# Nanobody substitutions against a GUN4 domain-containing protein

The target was a GUN4 domain-containing protein from Oscillatoriales.

Target sequence: MTGETPLPSRYHQLREFLDRQNWRAADRETKRLMLQIMAKETLGHWTSADYREFPCEDIQILDQLWVSSSRGRFGFSVQQQIYQSLAGPNVINTAICEAFGERLGWRVNGNWLYYNELRFSLQAPPGNLPWFGVSKPPANSLNLLEKIFVETADFLDVLTGGTSYKDKGECLMGGSLYFGAFSAFTLKRCNL

Starting nanobody, numbered sequentially along the chain: EVQLQASGGGLVQAGGSLRLSCAASGRTSGIYAMAWFRQAPGKEREFVTAIYRITGVTSYTDSVKGRFTISRDNAKNTVYLEMNSLKPEDTAVYYCATRLGGGQFDPDDEKDYDYWGQGTQVTVSS

A model of the two together, with the target as the first chain:
Amino acid sequence: MTGETPLPSRYHQLREFLDRQNWRAADRETKRLMLQIMAKETLGHWTSADYREFPCEDIQILDQLWVSSSRGRFGFSVQQQIYQSLAGPNVINTAICEAFGERLGWRVNGNWLYYNELRFSLQAPPGNLPWFGVSKPPANSLNLLEKIFVETADFLDVLTGGTSYKDKGECLMGGSLYFGAFSAFTLKRCNL
Amino acid sequence: EVQLQASGGGLVQAGGSLRLSCAASGRTSGIYAMAWFRQAPGKEREFVTAIYRITGVTSYTDSVKGRFTISRDNAKNTVYLEMNSLKPEDTAVYYCATRLGGGQFDPDDEKDYDYWGQGTQVTVSS
Repeated sequence: MTGETPLPSRYHQLREFLDRQNWRAADRETKRLMLQIMAKETLGHWTSADYREFPCEDIQILDQLWVSSSRGRFGFSVQQQIYQSLAGPNVINTAICEAFGERLGWRVNGNWLYYNELRFSLQAPPGNLPWFGVSKPPANSLNLLEKIFVETADFLDVLTGGTSYKDKGECLMGGSLYFGAFSAFTLKRCNL
Repeated sequence: EVQLQASGGGLVQAGGSLRLSCAASGRTSGIYAMAWFRQAPGKEREFVTAIYRITGVTSYTDSVKGRFTISRDNAKNTVYLEMNSLKPEDTAVYYCATRLGGGQFDPDDEKDYDYWGQGTQVTVSS
């Protein structure tokens, strides 16, 4: 290190996974760190306050670790760049969410992938990782439109957590739609 | 707008050392990474090294590994290139460049940098 501020020790495990291109382990460690930083390990997801309060230094470190290890393939800033090309900041709707999911490879041929269906490799589309796993887990329901209307106030409060191979990055309960909130309240706030 | 001022070049004998600096001014708060490229007479400009602002992660082209060291002083928005064991093939104009914001950024790709300095000549005599 150059003798300036060294990488905080809590990031050393993530750096090791990224250096070895162990993308799945790196993604899981990223979720763990984001939950730990906001003291949300027990809850397992962020609340609306967490989006607004997540430290900018930490999101910038996370992003630079992912971007540098993947030569710009992965990272929150890669996802932000793609999201803004589709919608710009603060635009949240189903069409934008689905287009974003397709661009990142979270949605293929109109079908949202489960976490374990991701490729975890540099062959995945730009922005495929990190998975946005700090959101509230999606409700196990077929009534997505009803969830949208009932959870309108919660839309910005909750992110989908990818905890098993059966979790989906569905637009309305996780993945792309909650990325709009992340983009507006965390990434833009922190100049990503 | 970011302005970049590169300095520290000169004439040195093979085996010698030089230290380049590049100071950024203007709207520097968005600097994501800074890099050195070089262009020898009659050749394409090529990547030498880069450093990411926040993490301090570095990247080097193979021909300079172990001889060149990039470092940063974030308070001064300045990067340095310490060049040791210089060879005649290191003779080139050295350019610094800066990337604003992350995204699909490849540090080796000169098209991914937003602002460029005027360059400083390094000449290594045999």

All structures and effects on binding described here are a model's predictions, and none was measured.

## CDR3 and CDR1 near target R71 and Q64

F105I, in CDR3, ranked lower than the starting design, which remained the template. F105 had made a backbone-to-backbone hydrogen bond with target G72, whereas isoleucine only grazed target V67, R71 and G72. In CDR2, T55 also lost its packing on target I61 and a hydrogen bond to Q64, though it reached the backbone of R15. A β-branched side chain may have sat poorly in this loop.

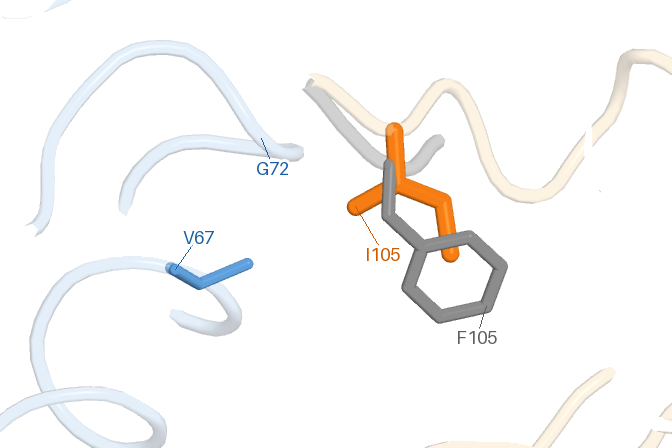
F105I beside target V67 and G72, with the old side chain in gray, the new one in orange and target residues in blue. In every panel, a dashed line is a polar contact in that particular model; the text goes by what most predictions agree on, which may be fewer bonds.

D108E, further along CDR3, ranked level with the template and was not kept. Glutamate preserved the salt bridge to target R71 and added some packing against it. Two long, flexible side chains could presumably absorb the extra methylene.

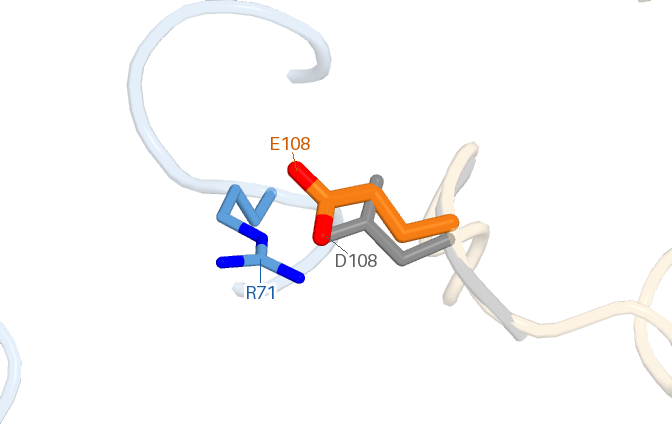
D108E with target R71.

The CDR1 substitution Y32W underperformed in silico. Tryptophan still packed on target Q64 and V67 and kept the backbone hydrogen bond to Q64, but tyrosine's hydrogen bond to target D63 was gone. A phenolic hydroxyl is a good donor to a carboxylate, and the larger ring apparently did not make up for it.

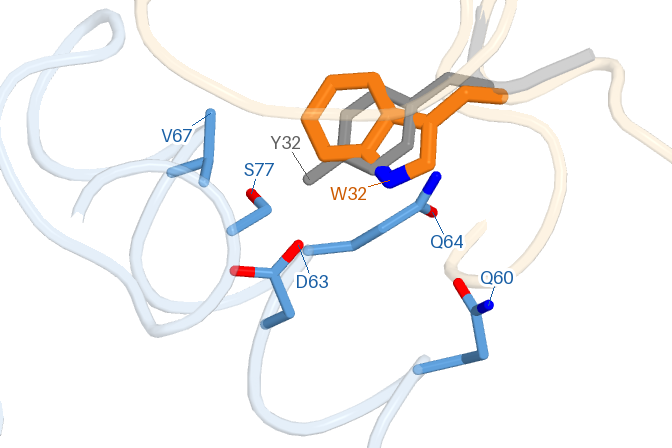
Y32W among target Q60, D63, Q64, V67 and S77.

## CDR1 and CDR2 around target S68

G30N+V57I outperformed the template in silico and replaced it. In CDR1, G30 had no stable contact, and asparagine merely brushed target N191. In CDR2, I57 packed on target R15 and S68 as valine had, while nearby T55 lost its packing on target L65. The larger aliphatic group may have filled the space better, but neither substitution was tested alone, so the gain belonged to the pair.

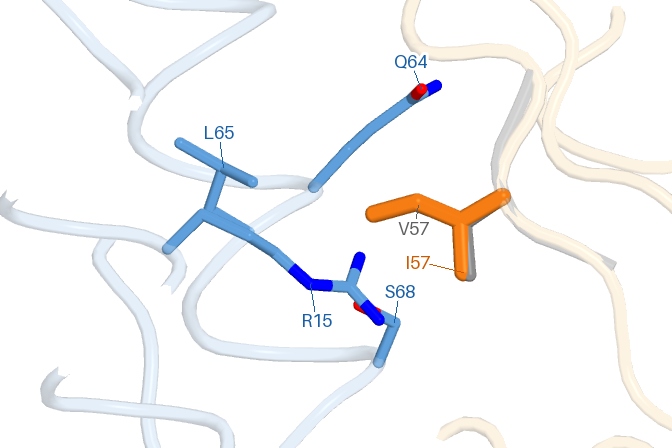
V57I with target R15, Q64, L65 and S68.

Y52F, also in CDR2, left the ranking essentially unchanged, and the template kept its tyrosine. Either ring lay against target Q64 and S68, and in this variant the binder's F105 also packed on target V67. Unlike the hydroxyl of Y32, this one seemed dispensable.

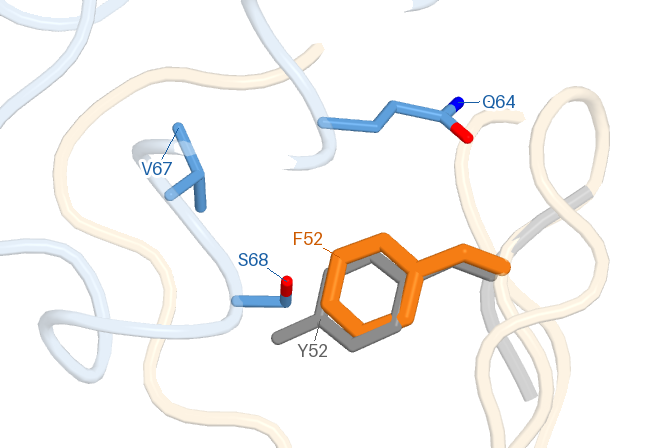
Y52F beside target Q64, V67 and S68.

## CDR3 near target G72 and S77

With F105W, the design ranked far lower than the template. Tryptophan lost the backbone pairing with target G72 and made only glancing contact with V67, R71 and G72. The binder's Q104 also lost its packing on target V78 and a hydrogen bond to Q81, and its Y32 lost the backbone bond to target Q64. The bulky indole probably disturbed how the loops were seated.

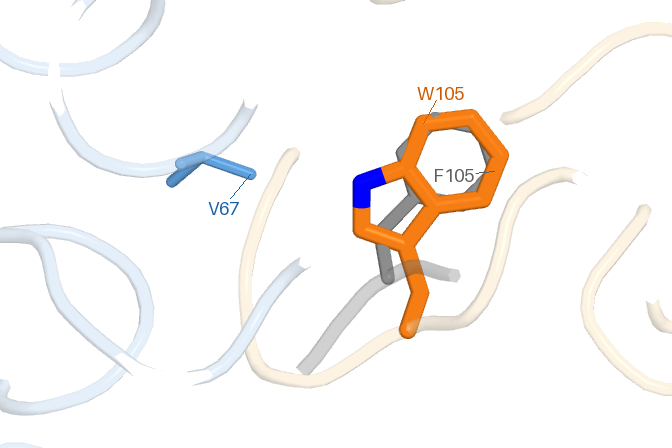
F105W next to target V67.

F105W+D108A likewise underperformed by a wide margin in silico. W105 again missed the bond to target G72, and the binder's Y32 and Q104 again lost contacts. Alanine, short and uncharged, gave up the salt bridge to target R71. Since F105W alone had already cost so much, this variant said little about the worth of that bridge.

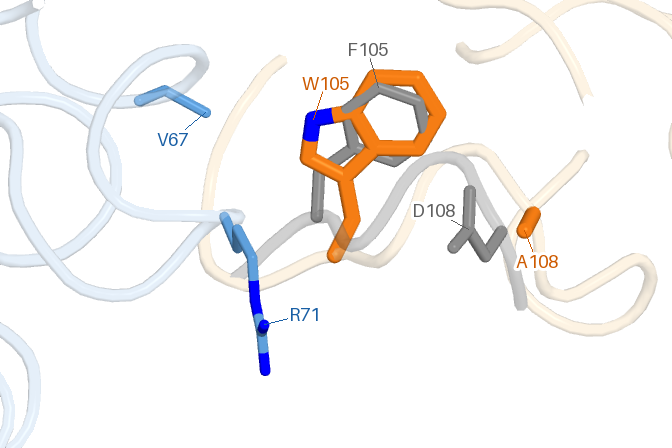
F105W+D108A with target V67 and R71.

F105M ranked lower too, though less severely. Methionine retained the backbone bond to target G72, and the binder's P107 gained packing on target R71, but its Q104 lost a hydrogen bond to target Q81. Keeping the G72 bond was therefore not enough. Taken together, isoleucine, tryptophan and methionine suggested that the particular shape of phenylalanine helped position CDR3.

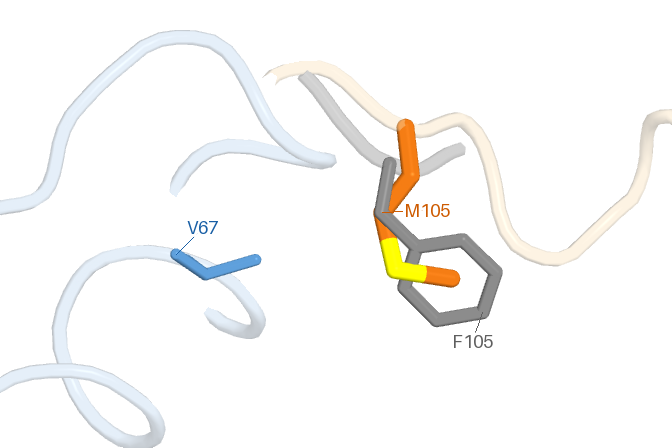
F105M next to target V67.

G102N ranked far lower, and the binder could no longer be placed on the target with confidence. G102 had made only marginal contact with target S77, so lost contacts did not explain this. The loop may have needed a backbone conformation easiest for glycine, or had no room for a side chain.

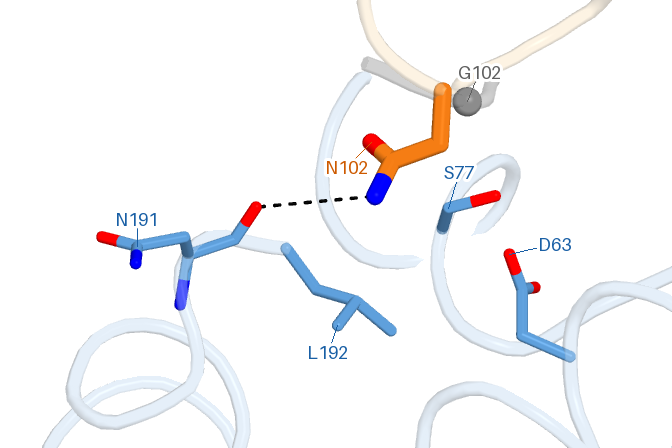
G102N near target D63, S77, N191 and L192.

## The CDR loops along target Q64 and Q81

Y52R heavily underperformed the template in silico, and the binder adopted a different pose. Instead of lying on target Q64 and S68, the arginine hydrogen-bonded to the backbone of target W112 and L113, packed on W112 and Y114, and formed a salt bridge with E170. These contacts belonged to a much poorer model. A flexible cation was presumably a bad match for the spot an aromatic ring had covered.

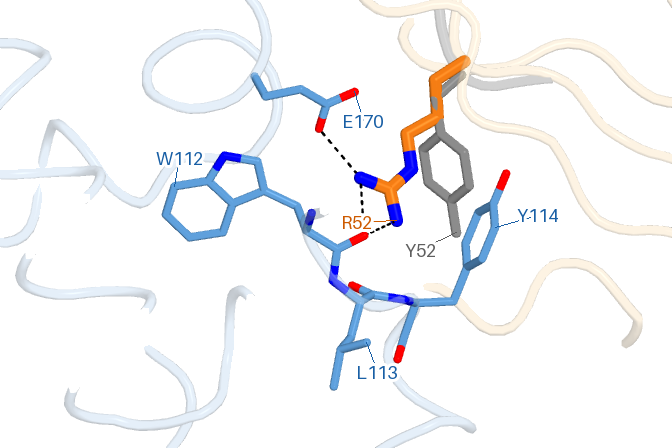
Y52R with target W112, L113, Y114 and E170, the old binder laid onto the new pose.

The CDR3 pair R99Y+Q104H ranked far lower and gave no reliable binding mode. R99 had only skimmed target Q81, while Q104 had packed on target V78 and hydrogen-bonded to Q81 through both backbone and side chain. Histidine may have lacked the reach and geometry of that amide, but the tyrosine could equally have upset the loop.

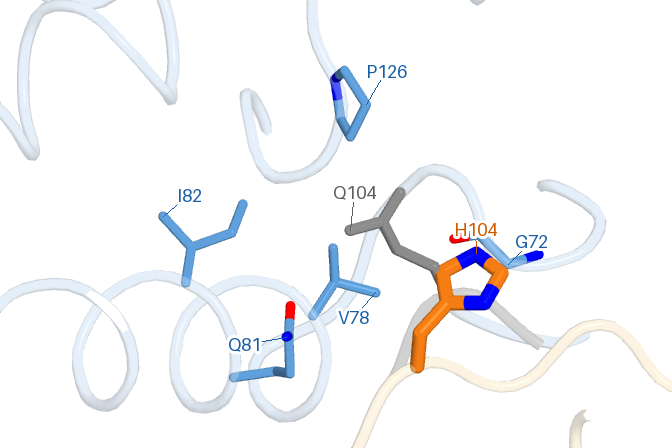
Q104H among target G72, V78, Q81, I82 and P126.

R53L, in CDR2, ranked higher and became the template. Arginine and leucine alike made only slight contact with target Q64, so direct contacts did not account for the gain. The binder's T55 did pick up packing on target L7, which hinted at a small shift in the loop.

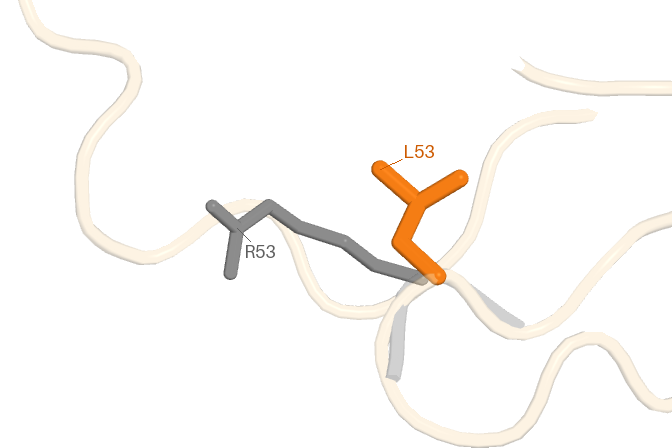
R53L, with no target residue close enough to be drawn.

T55V outperformed that template in silico and was carried forward. Valine gave up threonine's side-chain hydrogen bond to target Q64, kept the backbone one, and added target L65 to its packing on L7, I61 and Q64. Elsewhere, the binder's Q104 gained packing on target P126, while its Y52 and I57 lost packing on target Q64 and L65, respectively. Valine is nearly isosteric with threonine, so this largely aliphatic patch probably preferred a methyl to a hydroxyl.

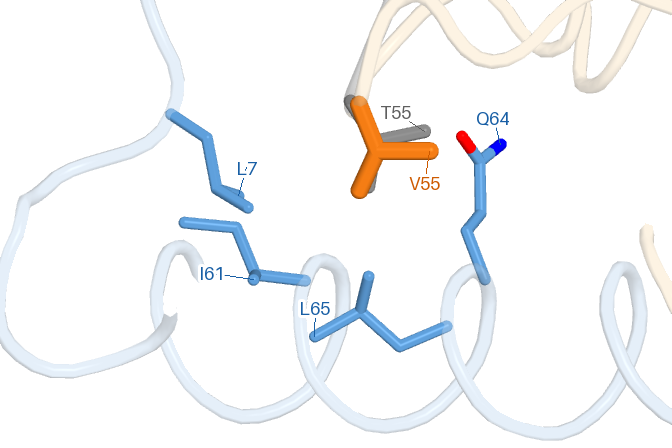
T55V against target L7, I61, Q64 and L65.

Y52Q+G103D ranked far lower than the template, with no trustworthy placement of the binder. Y52 had packed on target S68, and G103 in CDR3 had made a backbone hydrogen bond to target S77. Losing the ring could have hurt, as could forcing a carboxylate into such a close approach, and this variant could not separate the two.

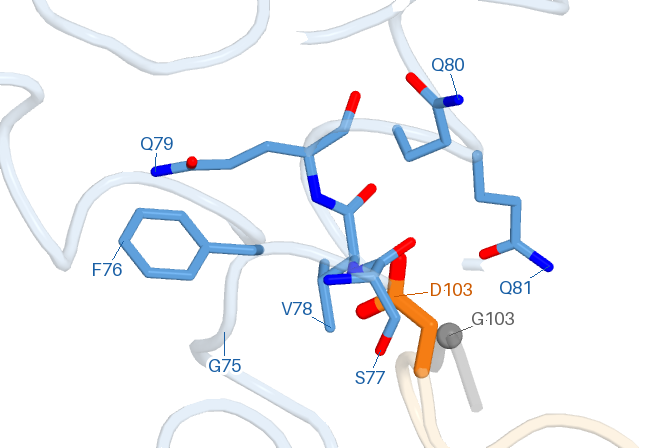
G103D near target S77, V78 and Q81, the variant laid onto the earlier design's pose.

Y32N underperformed badly in silico. Asparagine kept only the backbone bond to target Q64, losing both the hydrogen bond to D63 and the packing on Q64 and V67. The binder's V55, Q104 and framework R72 lost contacts as well. Alongside Y32W, this suggested that the position needed both a ring for packing and a hydroxyl able to reach target D63.

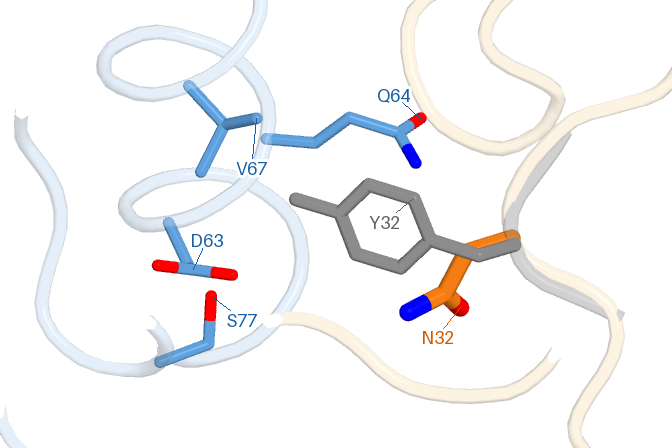
Y32N with target D63, Q64, V67 and S77.

Y52F, tried on the current template, again ranked about the same and was not kept. Phenylalanine held the packing on target S68 and regained that on Q64. The hydroxyl thus appeared unimportant in both backgrounds.

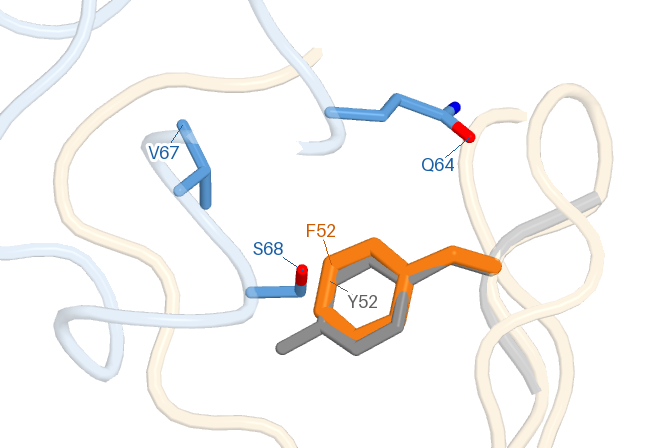
Y52F on the current template, beside target Q64, V67 and S68.

## The interface as a whole

The best design carried G30N+R53L+T55V+V57I. It ranked far higher than the starting nanobody, and its interface was predicted with confidence.

Its sequence: EVQLQASGGGLVQAGGSLRLSCAASGRTSNIYAMAWFRQAPGKEREFVTAIYLIVGITSYTDSVKGRFTISRDNAKNTVYLEMNSLKPEDTAVYYCATRLGGGQFDPDDEKDYDYWGQGTQVTVSS

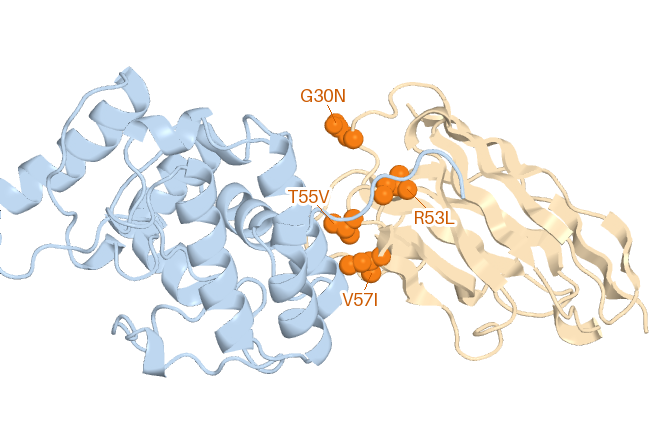
The whole final complex, with the target in pale blue, the binder in pale orange and side chains that differ from the start as orange spheres.

The predictions favored a hydrophobic CDR2 against the target helix running from Q60 to S68. The binder's I54 and V55 covered target Q60, I61, Q64, L65 and L7, while I57 lay on target R15 and S68. Valine was preferred to threonine at binder position 55, and leucine to arginine at 53, although that residue hardly met the target. I57 was supported only together with N30. Position 52 accepted tyrosine or phenylalanine, whereas position 32 favored tyrosine specifically, probably for its ring on target Q64 and V67 and its hydroxyl on D63.

In CDR3, the predictions favored leaving G102, G103, Q104 and F105 alone, with the last three hydrogen-bonding to target S77, Q81 and G72, respectively. The binder's D106 and D108 paired with target R71, and glutamate served equally well at 108. The substitutions to avoid were asparagine at 102, isoleucine, methionine or tryptophan at 105, tryptophan or asparagine at 32, and arginine at 52. Y52Q+G103D and R99Y+Q104H were also strongly disfavored, but only as pairs.